# Designing a minibinder against a protein arginine phosphatase

The target is a low molecular weight protein arginine phosphatase from Amphibacillus, possibly a single domain of the full protein.

Target sequence: MKILFVCTGNTCRSPMAEAILKSKSNFEVQSAGIAAMTGQPTNPKAIDTLKANQIDFSGQSQQLDSELVDWADLILTMTNHHKQVITSHFSSGIDKVFTLKEYTSDDADETWQALKATYLKLEEKRASTSENSTKEEIEACLSEEMAKIRRLEEKLRDLDIVDPFGQNHEAYQQAYQEINSAIDKLIEKLPE

The site is mostly helical. One part, on target residues 108–126, mixes aromatic and aliphatic side chains with charged ones. The other runs from target K83 and T87 through I94 to the strand at V97.

Our 63-residue starting binder: MSKLFEKLEDYKGSKELFKEMKSYTKEFVSFVYQFFGYYRGKNEKIREAYKEIKKVYKEFLKQ

Structure prediction before any mutation:
Amino acid sequence: MKILFVCTGNTCRSPMAEAILKSKSNFEVQSAGIAAMTGQPTNPKAIDTLKANQIDFSGQSQQLDSELVDWADLILTMTNHHKQVITSHFSSGIDKVFTLKEYTSDDADETWQALKATYLKLEEKRASTSENSTKEEIEACLSEEMAKIRRLEEKLRDLDIVDPFGQNHEAYQQAYQEINSAIDKLIEKLPE
Amino acid sequence: MSKLFEKLEDYKGSKELFKEMKSYTKEFVSFVYQFFGYYRGKNEKIREAYKEIKKVYKEFLKQ
Repeated sequence: MKILFVCTGNTCRSPMAEAILKSKSNFEVQSAGIAAMTGQPTNPKAIDTLKANQIDFSGQSQQLDSELVDWADLILTMTNHHKQVITSHFSSGIDKVFTLKEYTSDDADETWQALKATYLKLEEKRASTSENSTKEEIEACLSEEMAKIRRLEEKLRDLDIVDPFGQNHEAYQQAYQEINSAIDKLIEKLPE
Repeated sequence: MSKLFEKLEDYKGSKELFKEMKSYTKEFVSFVYQFFGYYRGKNEKIREAYKEIKKVYKEFLKQ
């Protein structure tokens, strides 16, 4: 199975994901960036973080293109923005691109179902509102559902892997931990 | 409302879908687009619905 990890520059997050999955499996793995300068070395903090976790890695950035998209069986992005760029620019990638954390999260499905239920309740209440209701009365009626939607949508944003670029080694270690945990779940989910 | 999701999952036509989506808020339309985007890999029916919702959502944003 051929797996492509994608982030912005392909120097921090997606190289760590590539390195981790290569260290734990025999899958064919590459990484790329939606806005990469081809040939840039992996960021030294990412290399140091991998080394601290007994993973040796060296690599150079590559710009995402149609050849890489076609090569991949599965495309796993670090954020929802990366996923949206791929679905917009590469029609052959639409059916095989997901964010890494949404693809591997135990809670993502529950969050999406709760959002669906809450939006449906919101629209039921909106449809039941009297034509004579003031704007303030309508907002008060809907306030519980709107607050719940905000909380649930924040949970979905937490499924992005934060860019450690320009930050300290602790930020890189945190990104590593998130990626590594998601990759352990990915290996459990994927057929060999 | 429940019927809207049933229509989207069973996809019958883009004109009816677009007309119905215009009666809802931008936030709700955005949610529907993203919901079907998340589930597009579950089955072919949802995947085809997602492709149509994407077209409708793009048209909706032009307003």

The structures and outcomes here are all computed predictions, and none is measured. Each mutant is built on and compared with the best design so far, the baseline.

## 1. F5Y and F31L

Binder F5, in helix 1, rests on target K116 and L120, while F31, in helix 3, meets W112, L115, K116 and Y119. Changed to tyrosine and leucine, they give a mutant predicted to bind far more weakly. It has no reliable placement on the target. Losing the F31 ring is a plausible cause, but the mutations cannot be separated.

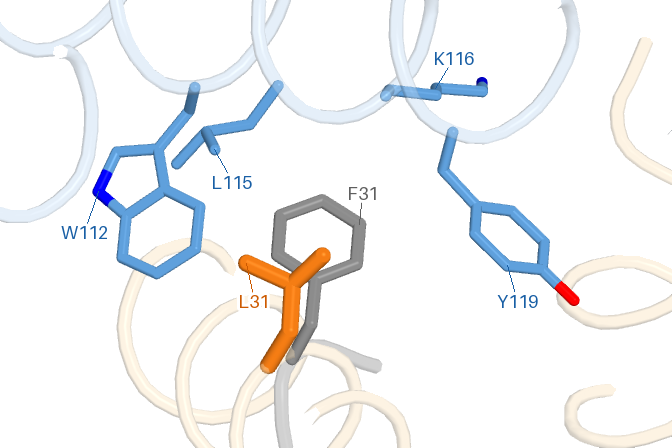
F31L beside target W112, L115, K116 and Y119, with the old side chain gray, the new one orange and target residues blue. Only one of the repeated predictions is pictured each time, with dashes for its possible hydrogen bonds; the text goes by what most predictions agree on, which may be fewer bonds.

## 2. R40W

Binder R40 lies against target V97 and hydrogen-bonds to the backbone of I94 and V97, close to the like charge of K83. With tryptophan here, predicted binding is weaker. The new ring makes no lasting contact. Arginine's reach and backbone hydrogen bonds probably outweigh any repulsion from K83.

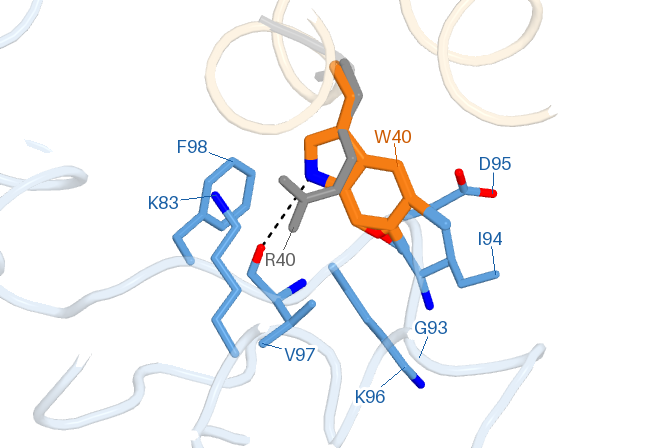
R40W with target K83, I94, D95 and V97.

## 3. F35V

Binder F35 sits against target W112 and K116. The valine mutant is predicted to bind much more weakly, and the model cannot place it with confidence. Valine is likely too short to cover the indole and the lysine's aliphatic stem, and its branching suits a helix less well.

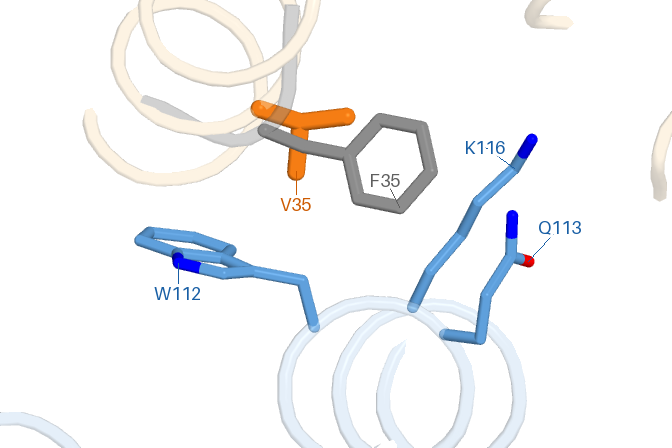
F35V with target W112, Q113 and K116.

## 4. F5S

Serine replaces the binder ring that contacts target K116 and L120. Binding is predicted to weaken. S5 only grazes L120, and although binder Y24 now settles against target E123, a small polar side chain presumably leaves too much greasy surface uncovered.

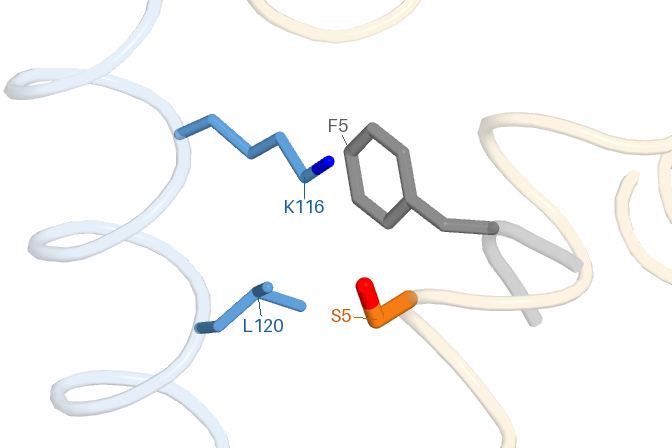
F5S with target K116 and L120.

## 5. T25I and Y50W

Binder T25, in a loop, brushes target E123 and R126, and Y50, in helix 4, leans on I94. Substituting isoleucine and tryptophan gives far weaker predicted binding. No trustworthy complex emerges, so contacts cannot tell us which larger side chain causes the trouble.

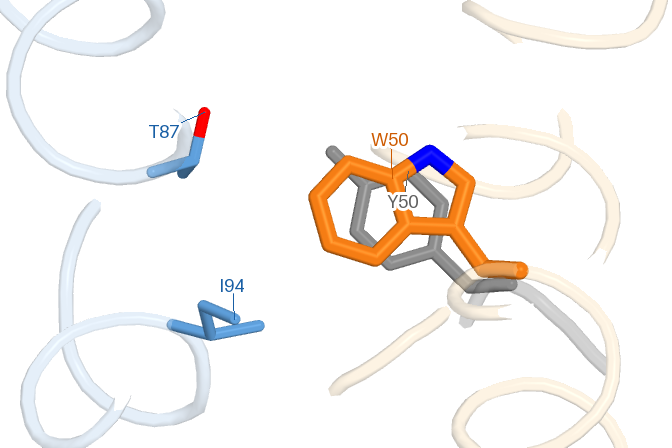
Y50W with target T87 and I94.

## 6. Y24F and Y39F

Each mutation removes a hydroxyl. Binder Y24 just reaches target E123, while Y39 lies against D109 and W112 and hydrogen-bonds to Q113 and to D109, including its backbone. This mutant is predicted to bind more tightly, and both mutations enter the baseline.

F24 remains marginal, while F39 rests against D109, W112 and Q113. Binder Y38 gains a hydrogen bond to the D109 side chain, and binder T25 and F35 pick up target R126 and Q113, respectively. The Y39 hydroxyl seems dispensable, perhaps because Y38 can satisfy D109, though neither mutation can claim the gain alone.

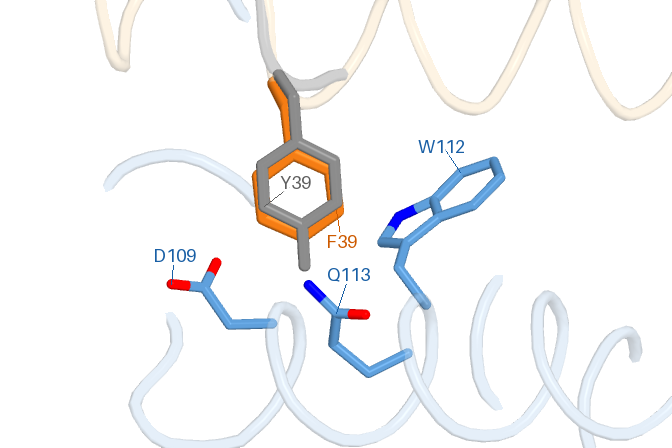
Y39F with target D109, W112 and Q113.

## 7. F31L and R47M

Binder F31 spans target W112, L115, K116 and Y119, and R47 forms a salt bridge with D95. With leucine and methionine in their places, the binder is predicted to bind far more weakly.

L31 keeps L115 and Y119 but loses W112 and K116, and M47 touches D95 without a charge to pair with it. Binder T25 and F28 also lose target R126 and L120. Both F31L mutants fare badly, which suggests the ring matters, but the lost salt bridge may contribute here.

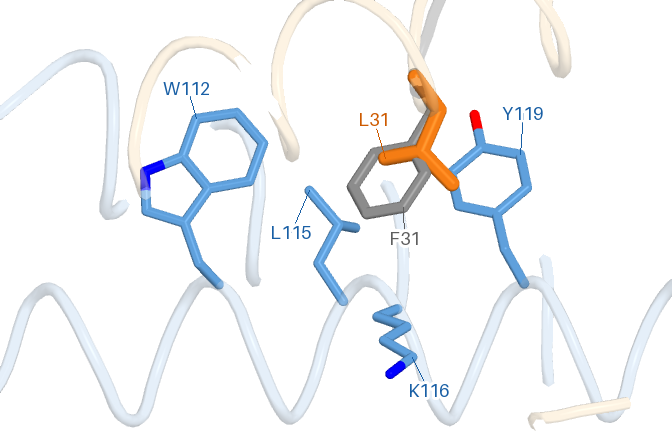
F31L with target W112, L115, K116 and Y119.

## 8. F28K and R40M

Binder F28 covers target Y119, L120 and E123, while R40 contacts and hydrogen-bonds to I94 and V97. For the lysine and methionine pair, predicted binding is much weaker. The position of the binder becomes uncertain. Removing a ring from one part of the site and hydrogen-bond donors from the other may loosen both ends.

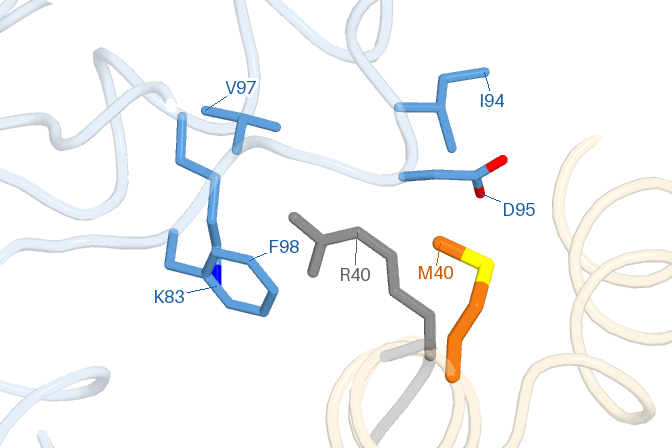
R40M laid onto the earlier design's pose, with target K83, I94 and V97.

## 9. F28H and Y50M

Histidine replaces binder F28 over target Y119, L120 and E123, and methionine replaces Y50 beside I94. The mutant is predicted to bind far more weakly.

H28 keeps Y119 and hydrogen-bonds to R126, but gives up L120 and E123, while M50 still touches I94. Binder M1 and T25 lose target E124 and R126, though Y33 and R40 gain I94 and D95. Poorer nonpolar cover at position 28 is a reasonable suspect, without clearing Y50M.

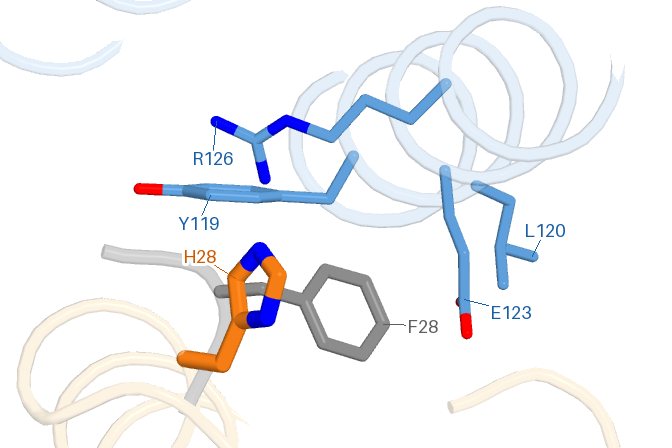
F28H with target Y119, L120, E123 and R126.

## 10. Y11I

Binder Y11 lies in a loop with no persistent target contact. Isoleucine leaves predicted binding about the same. It stays clear of the target too, which likely explains the indifference, and the baseline keeps tyrosine.

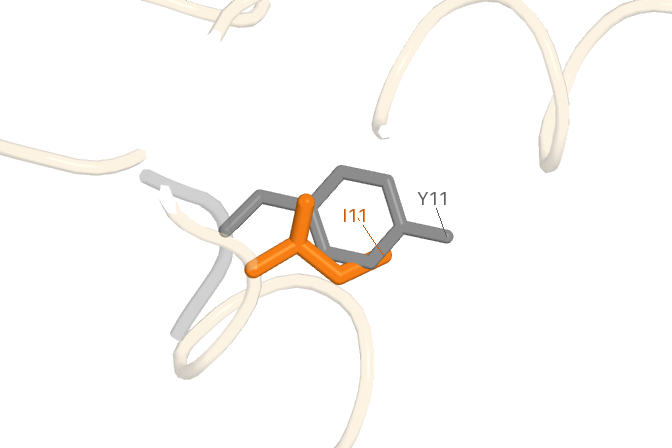
Y11I, with no target residue near enough to draw.

## 11. F5L

Leucine takes the place of binder F5 against target K116 and L120. The design is predicted to bind more weakly. L5 retains both partners, but binder M1 loses target E124 and F28 loses L120. Hydrophobicity alone seems insufficient, and a broad ring may help seat its neighbors.

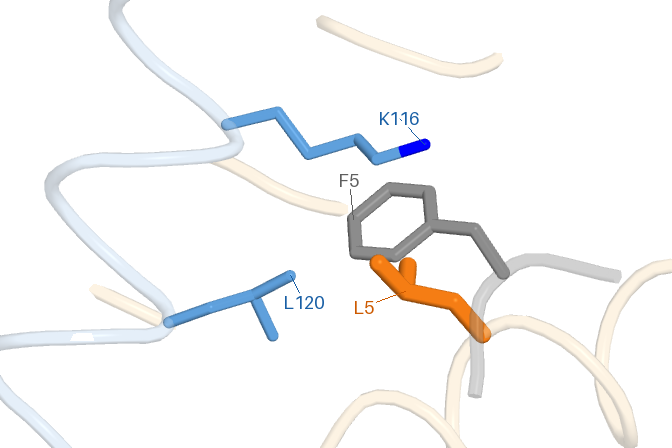
F5L with target K116 and L120.

## 12. F24M and K54R

Binder F24 skims target E123, and K54 hydrogen-bonds to the T87 backbone. Methionine and arginine make little difference to predicted binding, so neither is kept. M24 loses touch with the target, while R54 preserves the hydrogen bond and adds I94. Binder M1 and F28 slip off target L120. Either basic residue appears able to serve the T87 backbone.

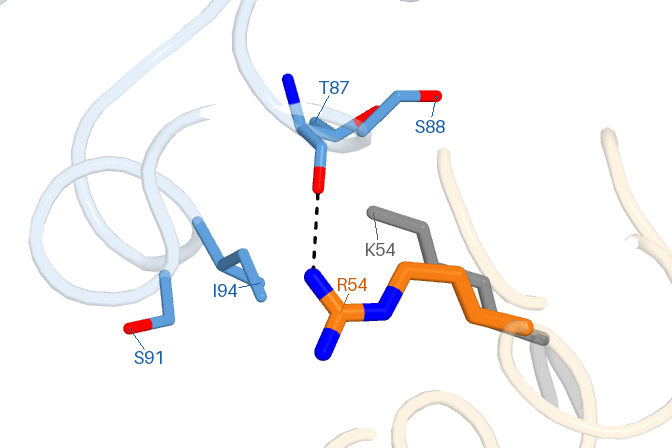
K54R with target T87, S88, S91 and I94.

## 13. F39A

Binder F39, against target D109, W112 and Q113, is cut back to alanine. Weaker binding is predicted. A39 no longer holds any target contact, although binder L4 picks up target L120. Taken with mutant 6, this suggests that the ring is the useful part of residue 39.

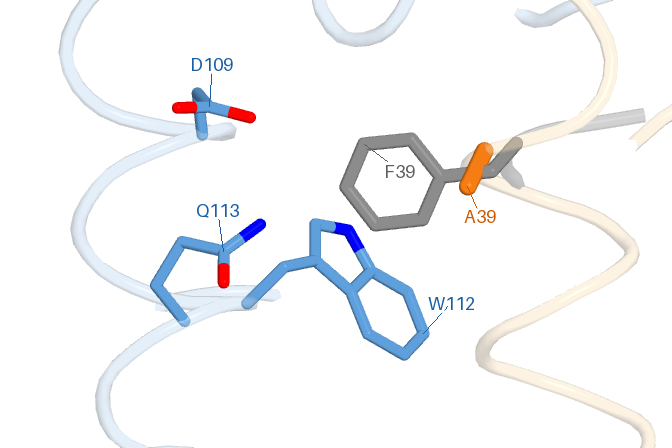
F39A with target D109, W112 and Q113.

## 14. F5W and E27Q

Binder F5 contacts target K116 and L120, and E27 sits at the fringe of Y119. With tryptophan and glutamine, the mutant is predicted to bind about as tightly as the baseline, which stands.

W5 keeps both partners, and Q27 lies against Y119 and hydrogen-bonds to it. Binder R40 and K42 gain target D95 and D109, while R47 loses its nonpolar contact with D95. A larger ring seems tolerated at position 5, unless E27Q masks a cost.

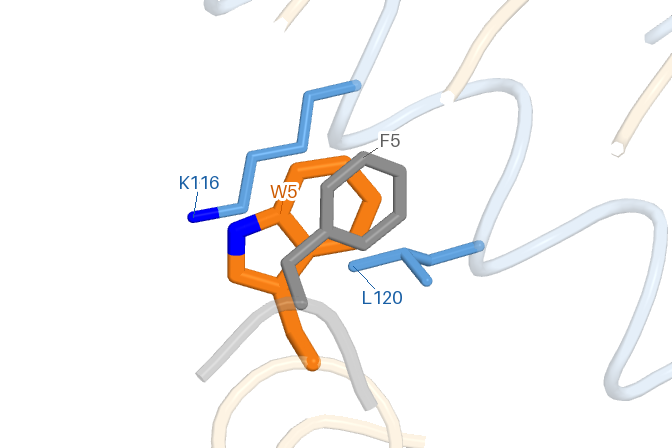
F5W with target K116 and L120.

## 15. Q34R

Binder Q34 lies alongside target W112. Predicted binding is essentially unchanged with arginine, and the baseline retains glutamine. R34 keeps W112 and adds a salt bridge to target E153, perhaps worth little because water competes for both charges.

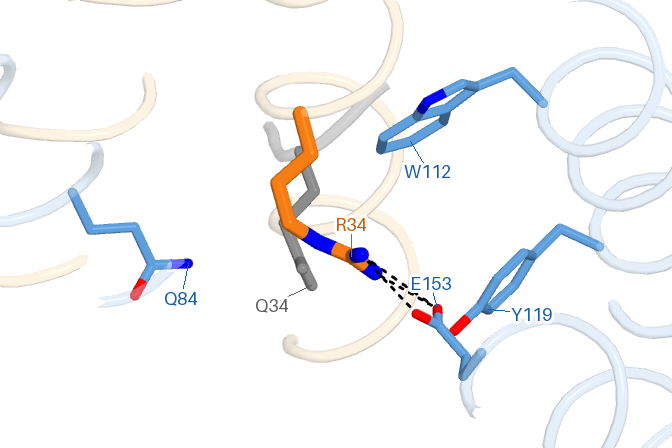
Q34R with target Q84, W112, Y119 and E153.

## 16. G37N

Binder G37, in helix 3, makes no sustained target contact. The asparagine mutant is predicted to bind more tightly and becomes the baseline.

N37 hydrogen-bonds to target K83 and T87. Around it, binder Q34 gains a hydrogen bond to target Q84, R40 comes against T87, and Y50 hydrogen-bonds to T87. An amide can both donate and accept, so it probably bridges a polar gap that glycine leaves open.

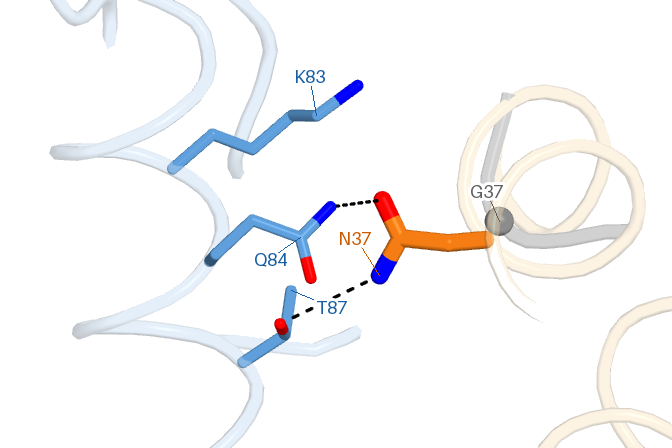
G37N with target K83, Q84 and T87.

## 17. F28K

Lysine replaces binder F28 over target Y119, L120 and E123, this time as the only mutation. The mutant is predicted to bind more weakly.

K28 forms a salt bridge with E123 but leaves Y119 and L120. Binder M1 gains target Y119 and a backbone hydrogen bond to E123, while N37 loses its hydrogen bond to T87 and R40 its contact there. As with histidine, a polar interaction apparently fails to repay the lost nonpolar cover.

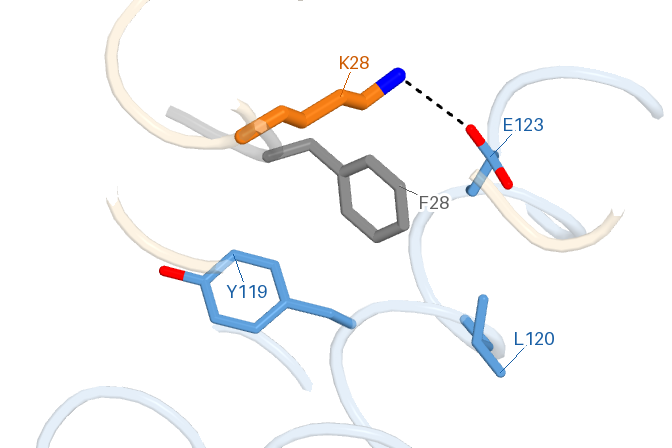
F28K with target Y119, L120 and E123.

## The final design

The best design is mutant 16, carrying Y24F, G37N and Y39F. It is predicted to bind far more tightly than the starting binder, and its interface is modelled with confidence.

Final sequence: MSKLFEKLEDYKGSKELFKEMKSFTKEFVSFVYQFFNYFRGKNEKIREAYKEIKKVYKEFLKQ

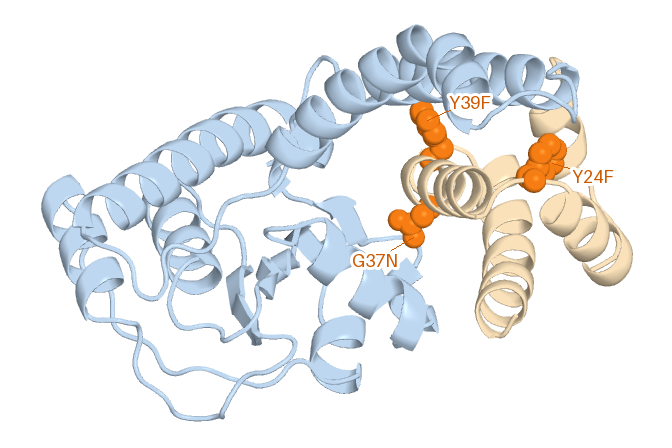
The final complex, with the target pale blue, the binder pale orange and side chains that differ from the start as orange spheres.

## What this target wants

The predictions favor a row of binder aromatics along the target surface from D109 to E123. F28 covers target Y119 and L120, F31 spans W112 to Y119, and F35 and F39 gather around W112 and Q113. Binder Y38, never mutated, adds contact with W112 and hydrogen bonds to D109. Position 5 favors a large ring over target K116 and L120. The evidence is most direct at binder positions 5, 28, 35 and 39, since F31 only changes alongside other mutations.

The other part of the site favors hydrogen bonding: asparagine at binder position 37 for target K83 and T87, arginine at 40 for the I94 and V97 backbone, and lysine or arginine at 54 for the T87 backbone. Binder R47, paired with target D95, and Y50, beside T87 and I94, are sensible to keep, though neither is tested alone.

The predictions argue against shrinking the interface rings, trading them for polar side chains, or putting tryptophan at binder position 40. An added salt bridge is no guarantee of tighter predicted binding, particularly when it costs nonpolar contact.